The target is a HEPN domain-containing protein from Thermocladium.

Target sequence: MVRCELEYVNAVRSKIGFDVPPIEEEGTMDEENCFAYAGIYLLGDIYVVYMKDEERVCIEEASTIDEAREVAKRFVKSIC

Starting nanobody, numbered sequentially rather than by an antibody scheme: EVQLQASGGGFVQPGGSLRLSCAASGYTLSNYAVGWFRQAPGKEREFVSAIGRGGSTFTYYADSVKGRFTISRDNSKNTVYLQMNSLRAEDTATYYCAPAGLFGPSPRPSDYDYWGQGTQVTVSS

Computed backbone of the complex, before any changes:
Amino acid sequence: MVRCELEYVNAVRSKIGFDVPPIEEEGTMDEENCFAYAGIYLLGDIYVVYMKDEERVCIEEASTIDEAREVAKRFVKSIC
Amino acid sequence: EVQLQASGGGFVQPGGSLRLSCAASGYTLSNYAVGWFRQAPGKEREFVSAIGRGGSTFTYYADSVKGRFTISRDNSKNTVYLQMNSLRAEDTATYYCAPAGLFGPSPRPSDYDYWGQGTQVTVSS
Repeated sequence: MVRCELEYVNAVRSKIGFDVPPIEEEGTMDEENCFAYAGIYLLGDIYVVYMKDEERVCIEEASTIDEAREVAKRFVKSIC
Repeated sequence: EVQLQASGGGFVQPGGSLRLSCAASGYTLSNYAVGWFRQAPGKEREFVSAIGRGGSTFTYYADSVKGRFTISRDNSKNTVYLQMNSLRAEDTATYYCAPAGLFGPSPRPSDYDYWGQGTQVTVSS
């Protein structure tokens, strides 16, 4: 379930930490006419897909890495 | 907390070029996405360009600079560069670089928590 509430996004950000790199990322290339980015993080036993475009930041939790990858790719495609 | 230092500004004529540098000490900058922003007096801070972490190919540009500015990374020097060509009077501003961290590259200034001092770029005829 995709959630974009600021309080929820900030709470997840606090749990992950500022300097933890994503384990995988997806995004638009510089020759495209749009911006979309998704990063996948591991938080305990779950995956967190951190997604953003020019207007919003959203998070979706996933149980498996394959589910997280699908979420990330779908988001980037939906913007571009 | 990570802070970056922008440098390389100066005076240049319209049509000229400058290369700005964004460097950190004590931190491995290749672990971070980096964004360039600029601010002219009396105006809001505006996105210029962003580059993804070292090893990624993500680069993004504001429409106003695309084709004229190039962002790049040199991991051996722990530095991100902004090559500015075909400069115009409206490019006059203080330029800042900032790390994106968890949030990855972003055109939104609100997604960046740490800003160092900027470097002044002045384009005048």

All structures and binding effects here are computed rather than measured, and may be mistaken.

## Step 1: A100H and P105I

Together, A100H and P105I in the nanobody's CDR3 are predicted to diminish binding. A100 has no steady target contact, whereas P105 rests against target Y37 and hydrogen-bonds through its backbone to target K52. The variant finds no reliable pose. Losing proline's rigidity or crowding the loop with histidine could each be responsible.

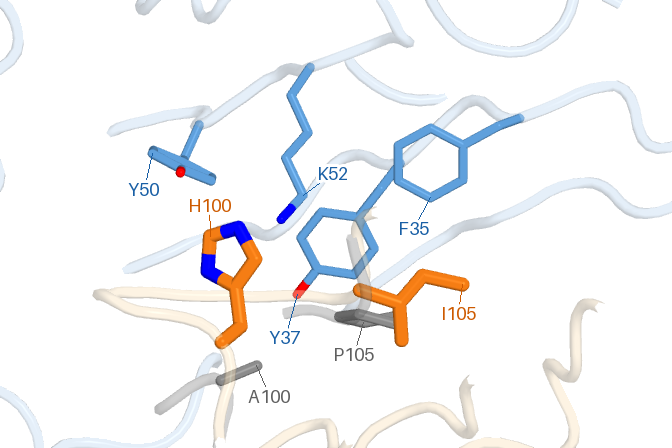
P105I and A100H near target F35, Y37, Y50 and K52, with old side chains gray, new ones orange and target residues blue. Throughout, dashed lines are the polar contacts of just the one model drawn; the text follows the consensus of the predictions, so the two can differ.

## Step 2: Y32Q and G101S

Y32Q in CDR1 with G101S in CDR3 leaves predicted binding about the same. Glutamine keeps the tyrosine's contact with target F18 and adds a hydrogen bond to target D19, while serine, like glycine, only grazes the surface. The starting design remains the running best.

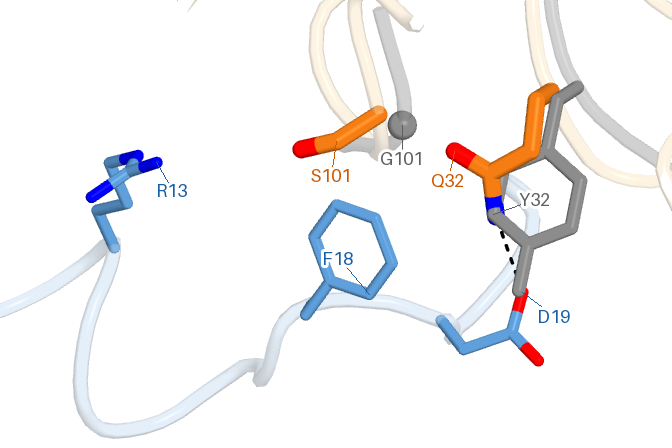
Y32Q and G101S beside target R13, F18 and D19.

## Step 3: L102Q and G104M

The CDR3 pair L102Q and G104M is predicted to diminish binding. L102 lies against target I16, F18 and Y41, and the G104 backbone hydrogen-bonds to target K52. No convincing pose emerges, perhaps because glutamine suits that hydrophobic patch poorly or because methionine has no room.

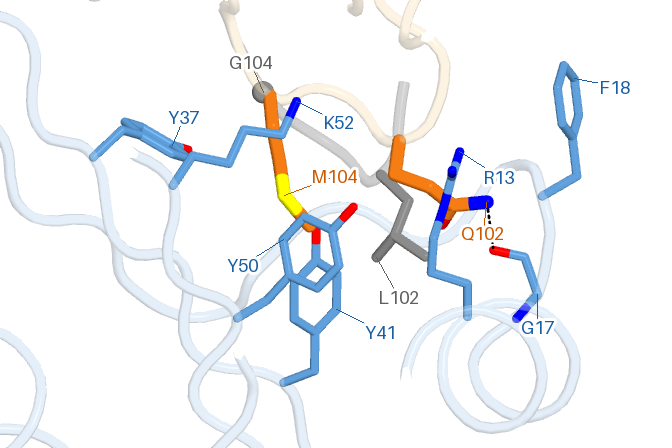
L102Q and G104M among target R13, F18, Y41, Y50 and K52.

## Step 4: G101Y

G101Y is predicted to make little difference to binding. The ring reaches target R13 and F18, where glycine hardly touches, but binder L102 loses F18 and binder P105 loses its hydrogen bond to target K52. Gains and losses may simply cancel.

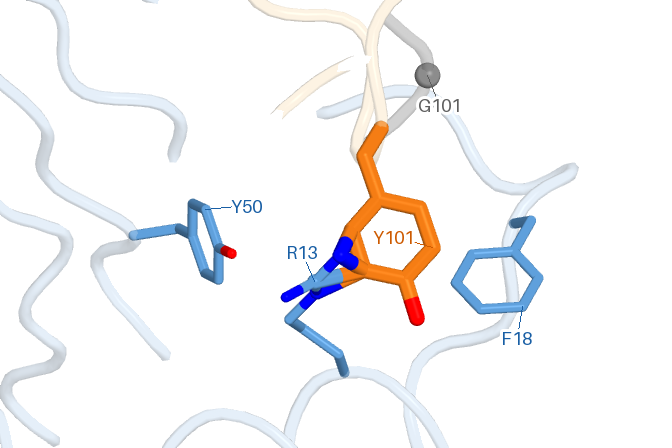
G101Y near target R13, F18 and Y50, with the old binder laid onto the new pose.

## Step 5: L102Y

L102Y is predicted to boost binding. Tyrosine gives up leucine's packing on target I16 and F18 and lies along the target loop of D19, V20, P21 and P22. Its backbone keeps the hydrogen bond to target Y41 and gains one to the F18 backbone. Aromatic rings pack well against prolines, which plausibly explains the gain. This becomes the running best.

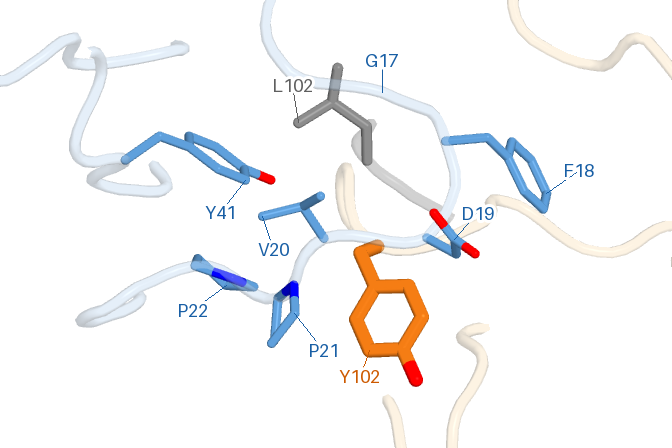
L102Y with target residues G17 to P22 and Y41.

## Step 6: P107T

Predicted binding diminishes with P107T in CDR3. Proline touches target F35 and E54, and threonine keeps only F35. Farther away, binder Y32 loses its packing on target F18 and Y102 its backbone bond there, suggesting that the nanobody sits a little differently.

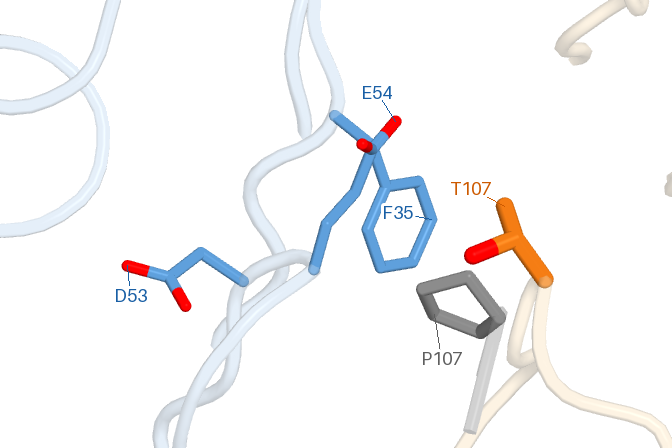
P107T beside target F35, D53 and E54.

## Step 7: Y32F and G104V

Combining Y32F and G104V is predicted to diminish binding sharply, leaving no dependable pose. Phenylalanine preserves the ring that meets target F18, so suspicion falls on a branched valine where the backbone bonds to target K52, although the two substitutions are not separated.

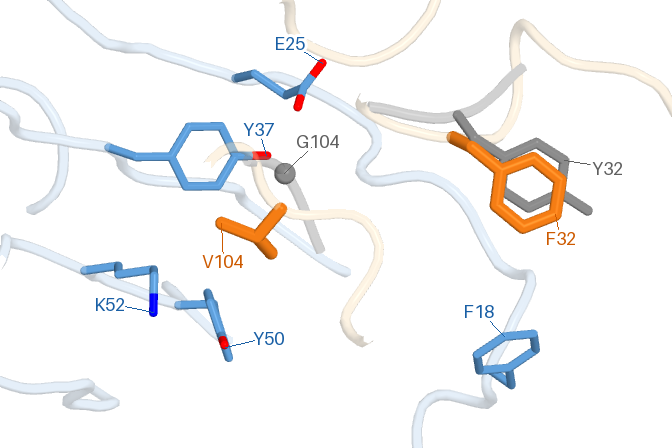
G104V and Y32F with target F18, Y37, Y50 and K52.

## Step 8: T57D and Y102L

T57D in CDR2, together with the reversion Y102L, is predicted to diminish binding. T57 only brushes target M29 and D30, and aspartate makes no steady contact. Leucine reaches target F18, D19 and V20 but misses both prolines and loses the backbone bond to F18. That fits step 5, though a negative charge near target D30 may also contribute.

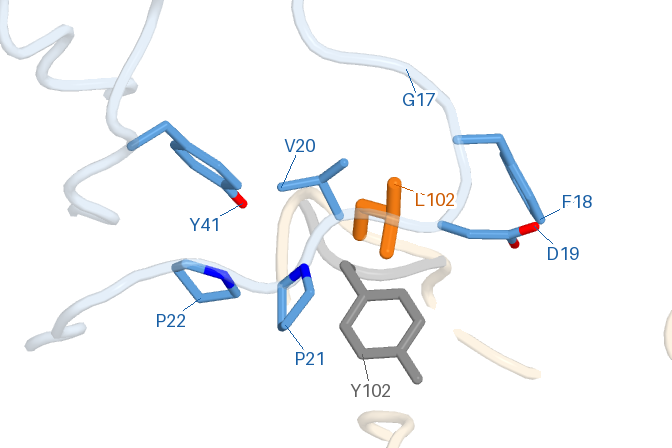
Y102L against target residues G17 to P22 and Y41.

## Step 9: F58L

On its own, the CDR2 substitution F58L is predicted to diminish binding. In the running best, phenylalanine lies on target T28 and F35, whereas leucine meets G27 and Y37 instead. Binder Y102 also loses its backbone bond to target F18. The larger ring probably seats this side of the interface better.

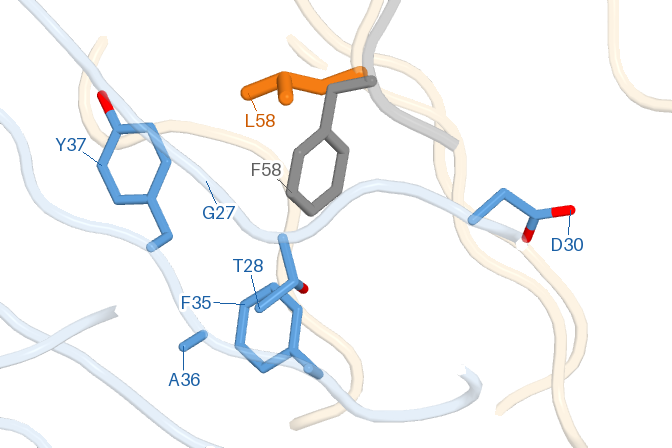
F58L near target G27, T28, F35 and Y37.

## Step 10: G101S

With G101S alone, predicted binding is essentially unchanged. Serine skims target F18 just as glycine does. Some contacts lapse, including the backbone bond from binder Y102 to F18, so that bond alone seems not to decide the outcome.

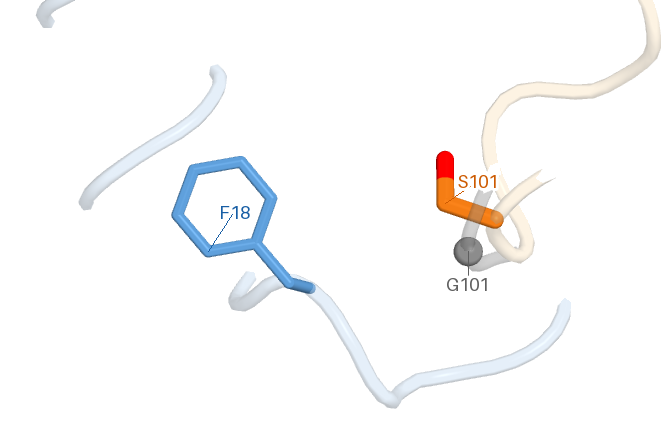
G101S beside target F18.

## Step 11: G101Y and G104S

G101Y paired with G104S is predicted to diminish binding greatly, and no pose can be trusted. Tyrosine at 101 is tolerated in step 4, albeit beside L102. That points tentatively to position 104, where the backbone approach to target K52 may need glycine's small size or unusual flexibility.

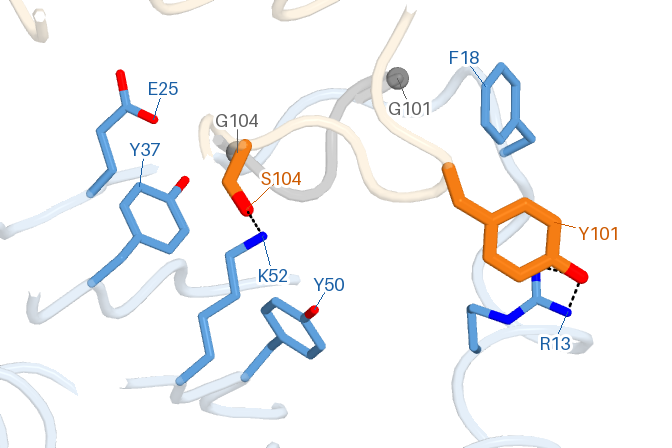
G104S and G101Y with target R13, F18, Y37, Y50 and K52.

## Step 12: G101P

Introducing G101P is predicted to diminish binding. The glycine hardly meets target F18, yet the variant has no well-defined pose. Since serine and tyrosine can be tolerated here, the likely problem is proline's restricted backbone and missing amide hydrogen.

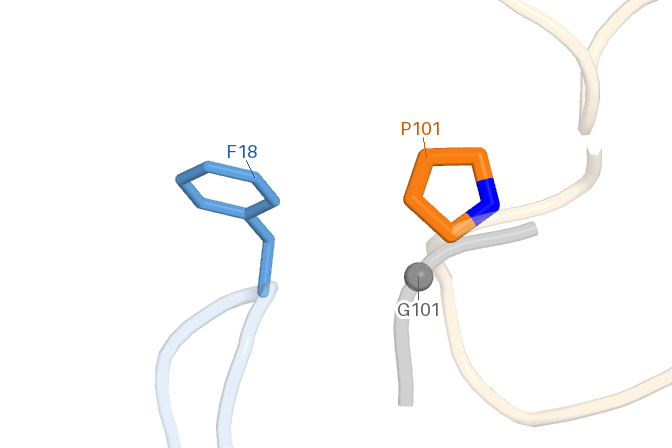
G101P near target F18.

## Step 13: P107R and Y114V

The CDR3 substitutions P107R and Y114V are jointly predicted to diminish binding. Arginine keeps proline's contacts and adds a salt bridge to target E54 and a hydrogen bond to target N33. However, binder Y60 loses its own bond to E54, and valine lacks Y114's contact with target F18. The exposed salt bridge apparently does not cover those losses.

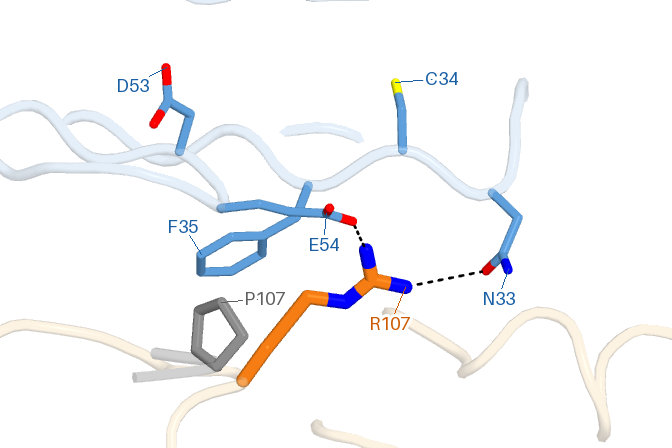
P107R among target N33, C34, F35, D53 and E54.

## Step 14: P105S and P107L

P105S with P107L is predicted to diminish binding severely. Both prolines rest on target F35, with P105 also touching Y37 and P107 touching E54. The variant cannot be placed with confidence, possibly because removing both rings costs the loop its shape as well as its packing.

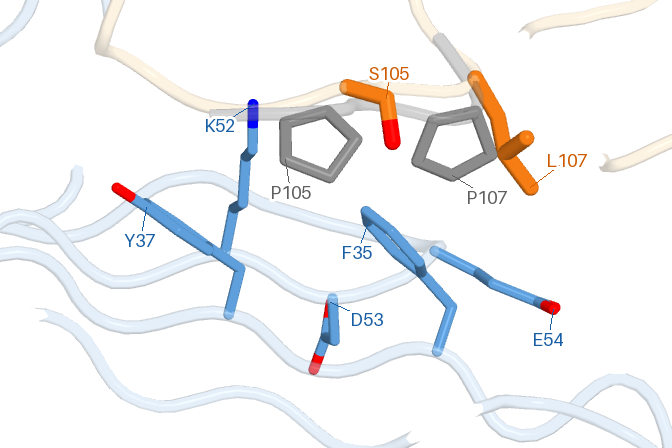
P105S and P107L near target F35, Y37, K52 and E54.

## Step 15: S106M

S106M alone is predicted to diminish binding steeply. This CDR3 serine sits against target K52, the residue that binder positions 103 to 105 hold through their backbones. No credible pose remains with methionine, suggesting too little space for a long side chain.

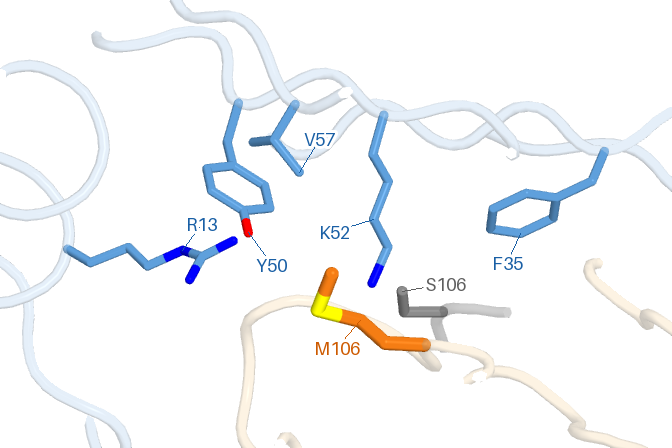
S106M among target R13, F35, Y50, K52 and V57.

## Step 16: F58V and Y102T

Making both F58V and Y102T is predicted to diminish binding. Valine trades target T28 and F35 for E25 and E26. Threonine keeps the backbone bonds and adds a hydrogen bond to the target F18 backbone, but falls short of P21 and P22. Both losses echo earlier steps, and either could account for the result.

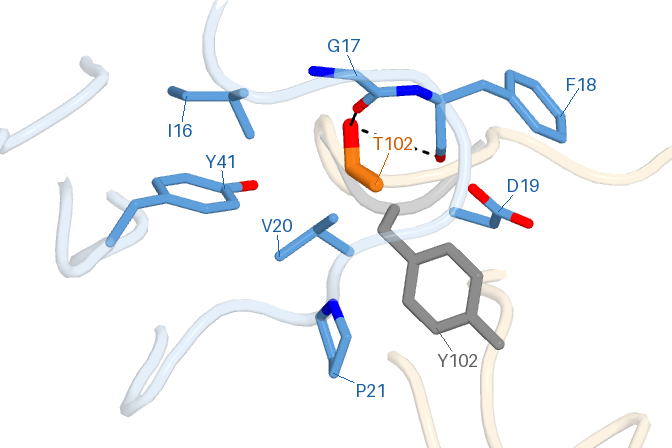
Y102T with target residues I16 to P21 and Y41.

## Step 17: D113N

D113N in CDR3 has no appreciable predicted effect on binding. In the running best the aspartate only grazes target R13, and asparagine only grazes target F18, so the charge seems to contribute little here.

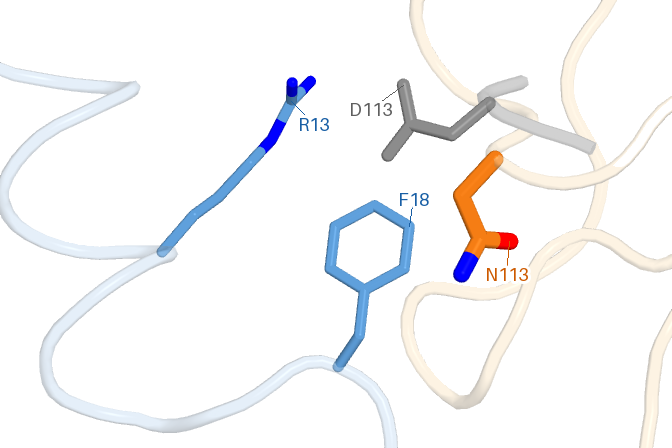
D113N near target R13 and F18.

## Step 18: F103L and P107T

F103L together with P107T is predicted to boost binding greatly, and both substitutions are kept. Leucine retains phenylalanine's packing on target R13, I16 and Y50 and its backbone bond to K52, while releasing G17 and Y41. Binder Y102 now packs on target F18 and moves its backbone bond to G17, and T107 touches both target F35 and E54.

P107T alone is unfavorable in step 6, so F103L makes the difference, though it is never tried with P107 in place. A smaller side chain may let the loop settle better, but the contacts do not fully explain so large a gain.

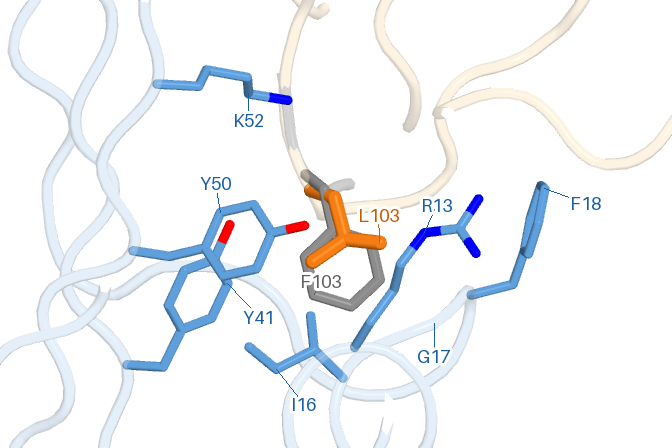
F103L among target R13, I16, G17, F18, Y41, Y50 and K52.

## The overall best design

The best design carries L102Y, F103L and P107T. It has a confidently modelled interface and is predicted to bind far better than the starting nanobody.

Final sequence: EVQLQASGGGFVQPGGSLRLSCAASGYTLSNYAVGWFRQAPGKEREFVSAIGRGGSTFTYYADSVKGRFTISRDNSKNTVYLQMNSLRAEDTATYYCAPAGYLGPSTRPSDYDYWGQGTQVTVSS

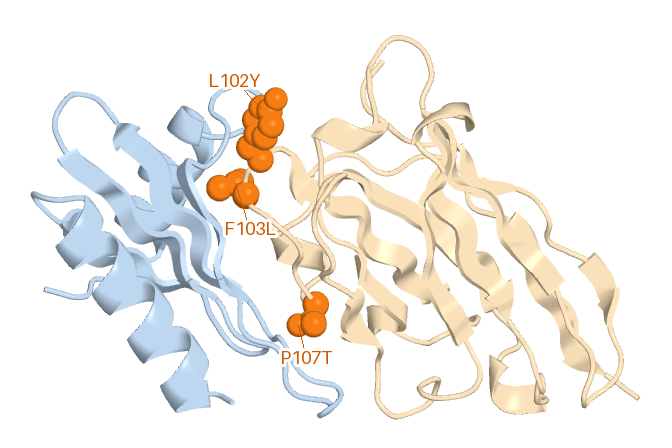
The whole final complex, with the target pale blue, the binder pale orange and side chains that differ from the start as orange spheres.

## What this target wants

The predictions favor an interface carried by CDR3. Binder position 102 suits an aromatic side chain long enough to reach target P21 and P22. At 103, leucine against target R13, I16 and Y50 is favored over phenylalanine, at least alongside T107. A compact G104, P105 and S106 holds target K52, largely through backbone hydrogen bonds, while binder F58, Y60, P105 and T107 gather around target F35. Outside CDR3, a ring at 58 is preferred to a smaller aliphatic side chain.

The predictions argue against proline at 101, bulk at 106 and shortening 102. Every variant replacing G104 or P105 loses its pose, although each also carries a second substitution. Positions 101 and 113 tolerate some change without benefit, and extra polar contacts at the rim bring no evident gain.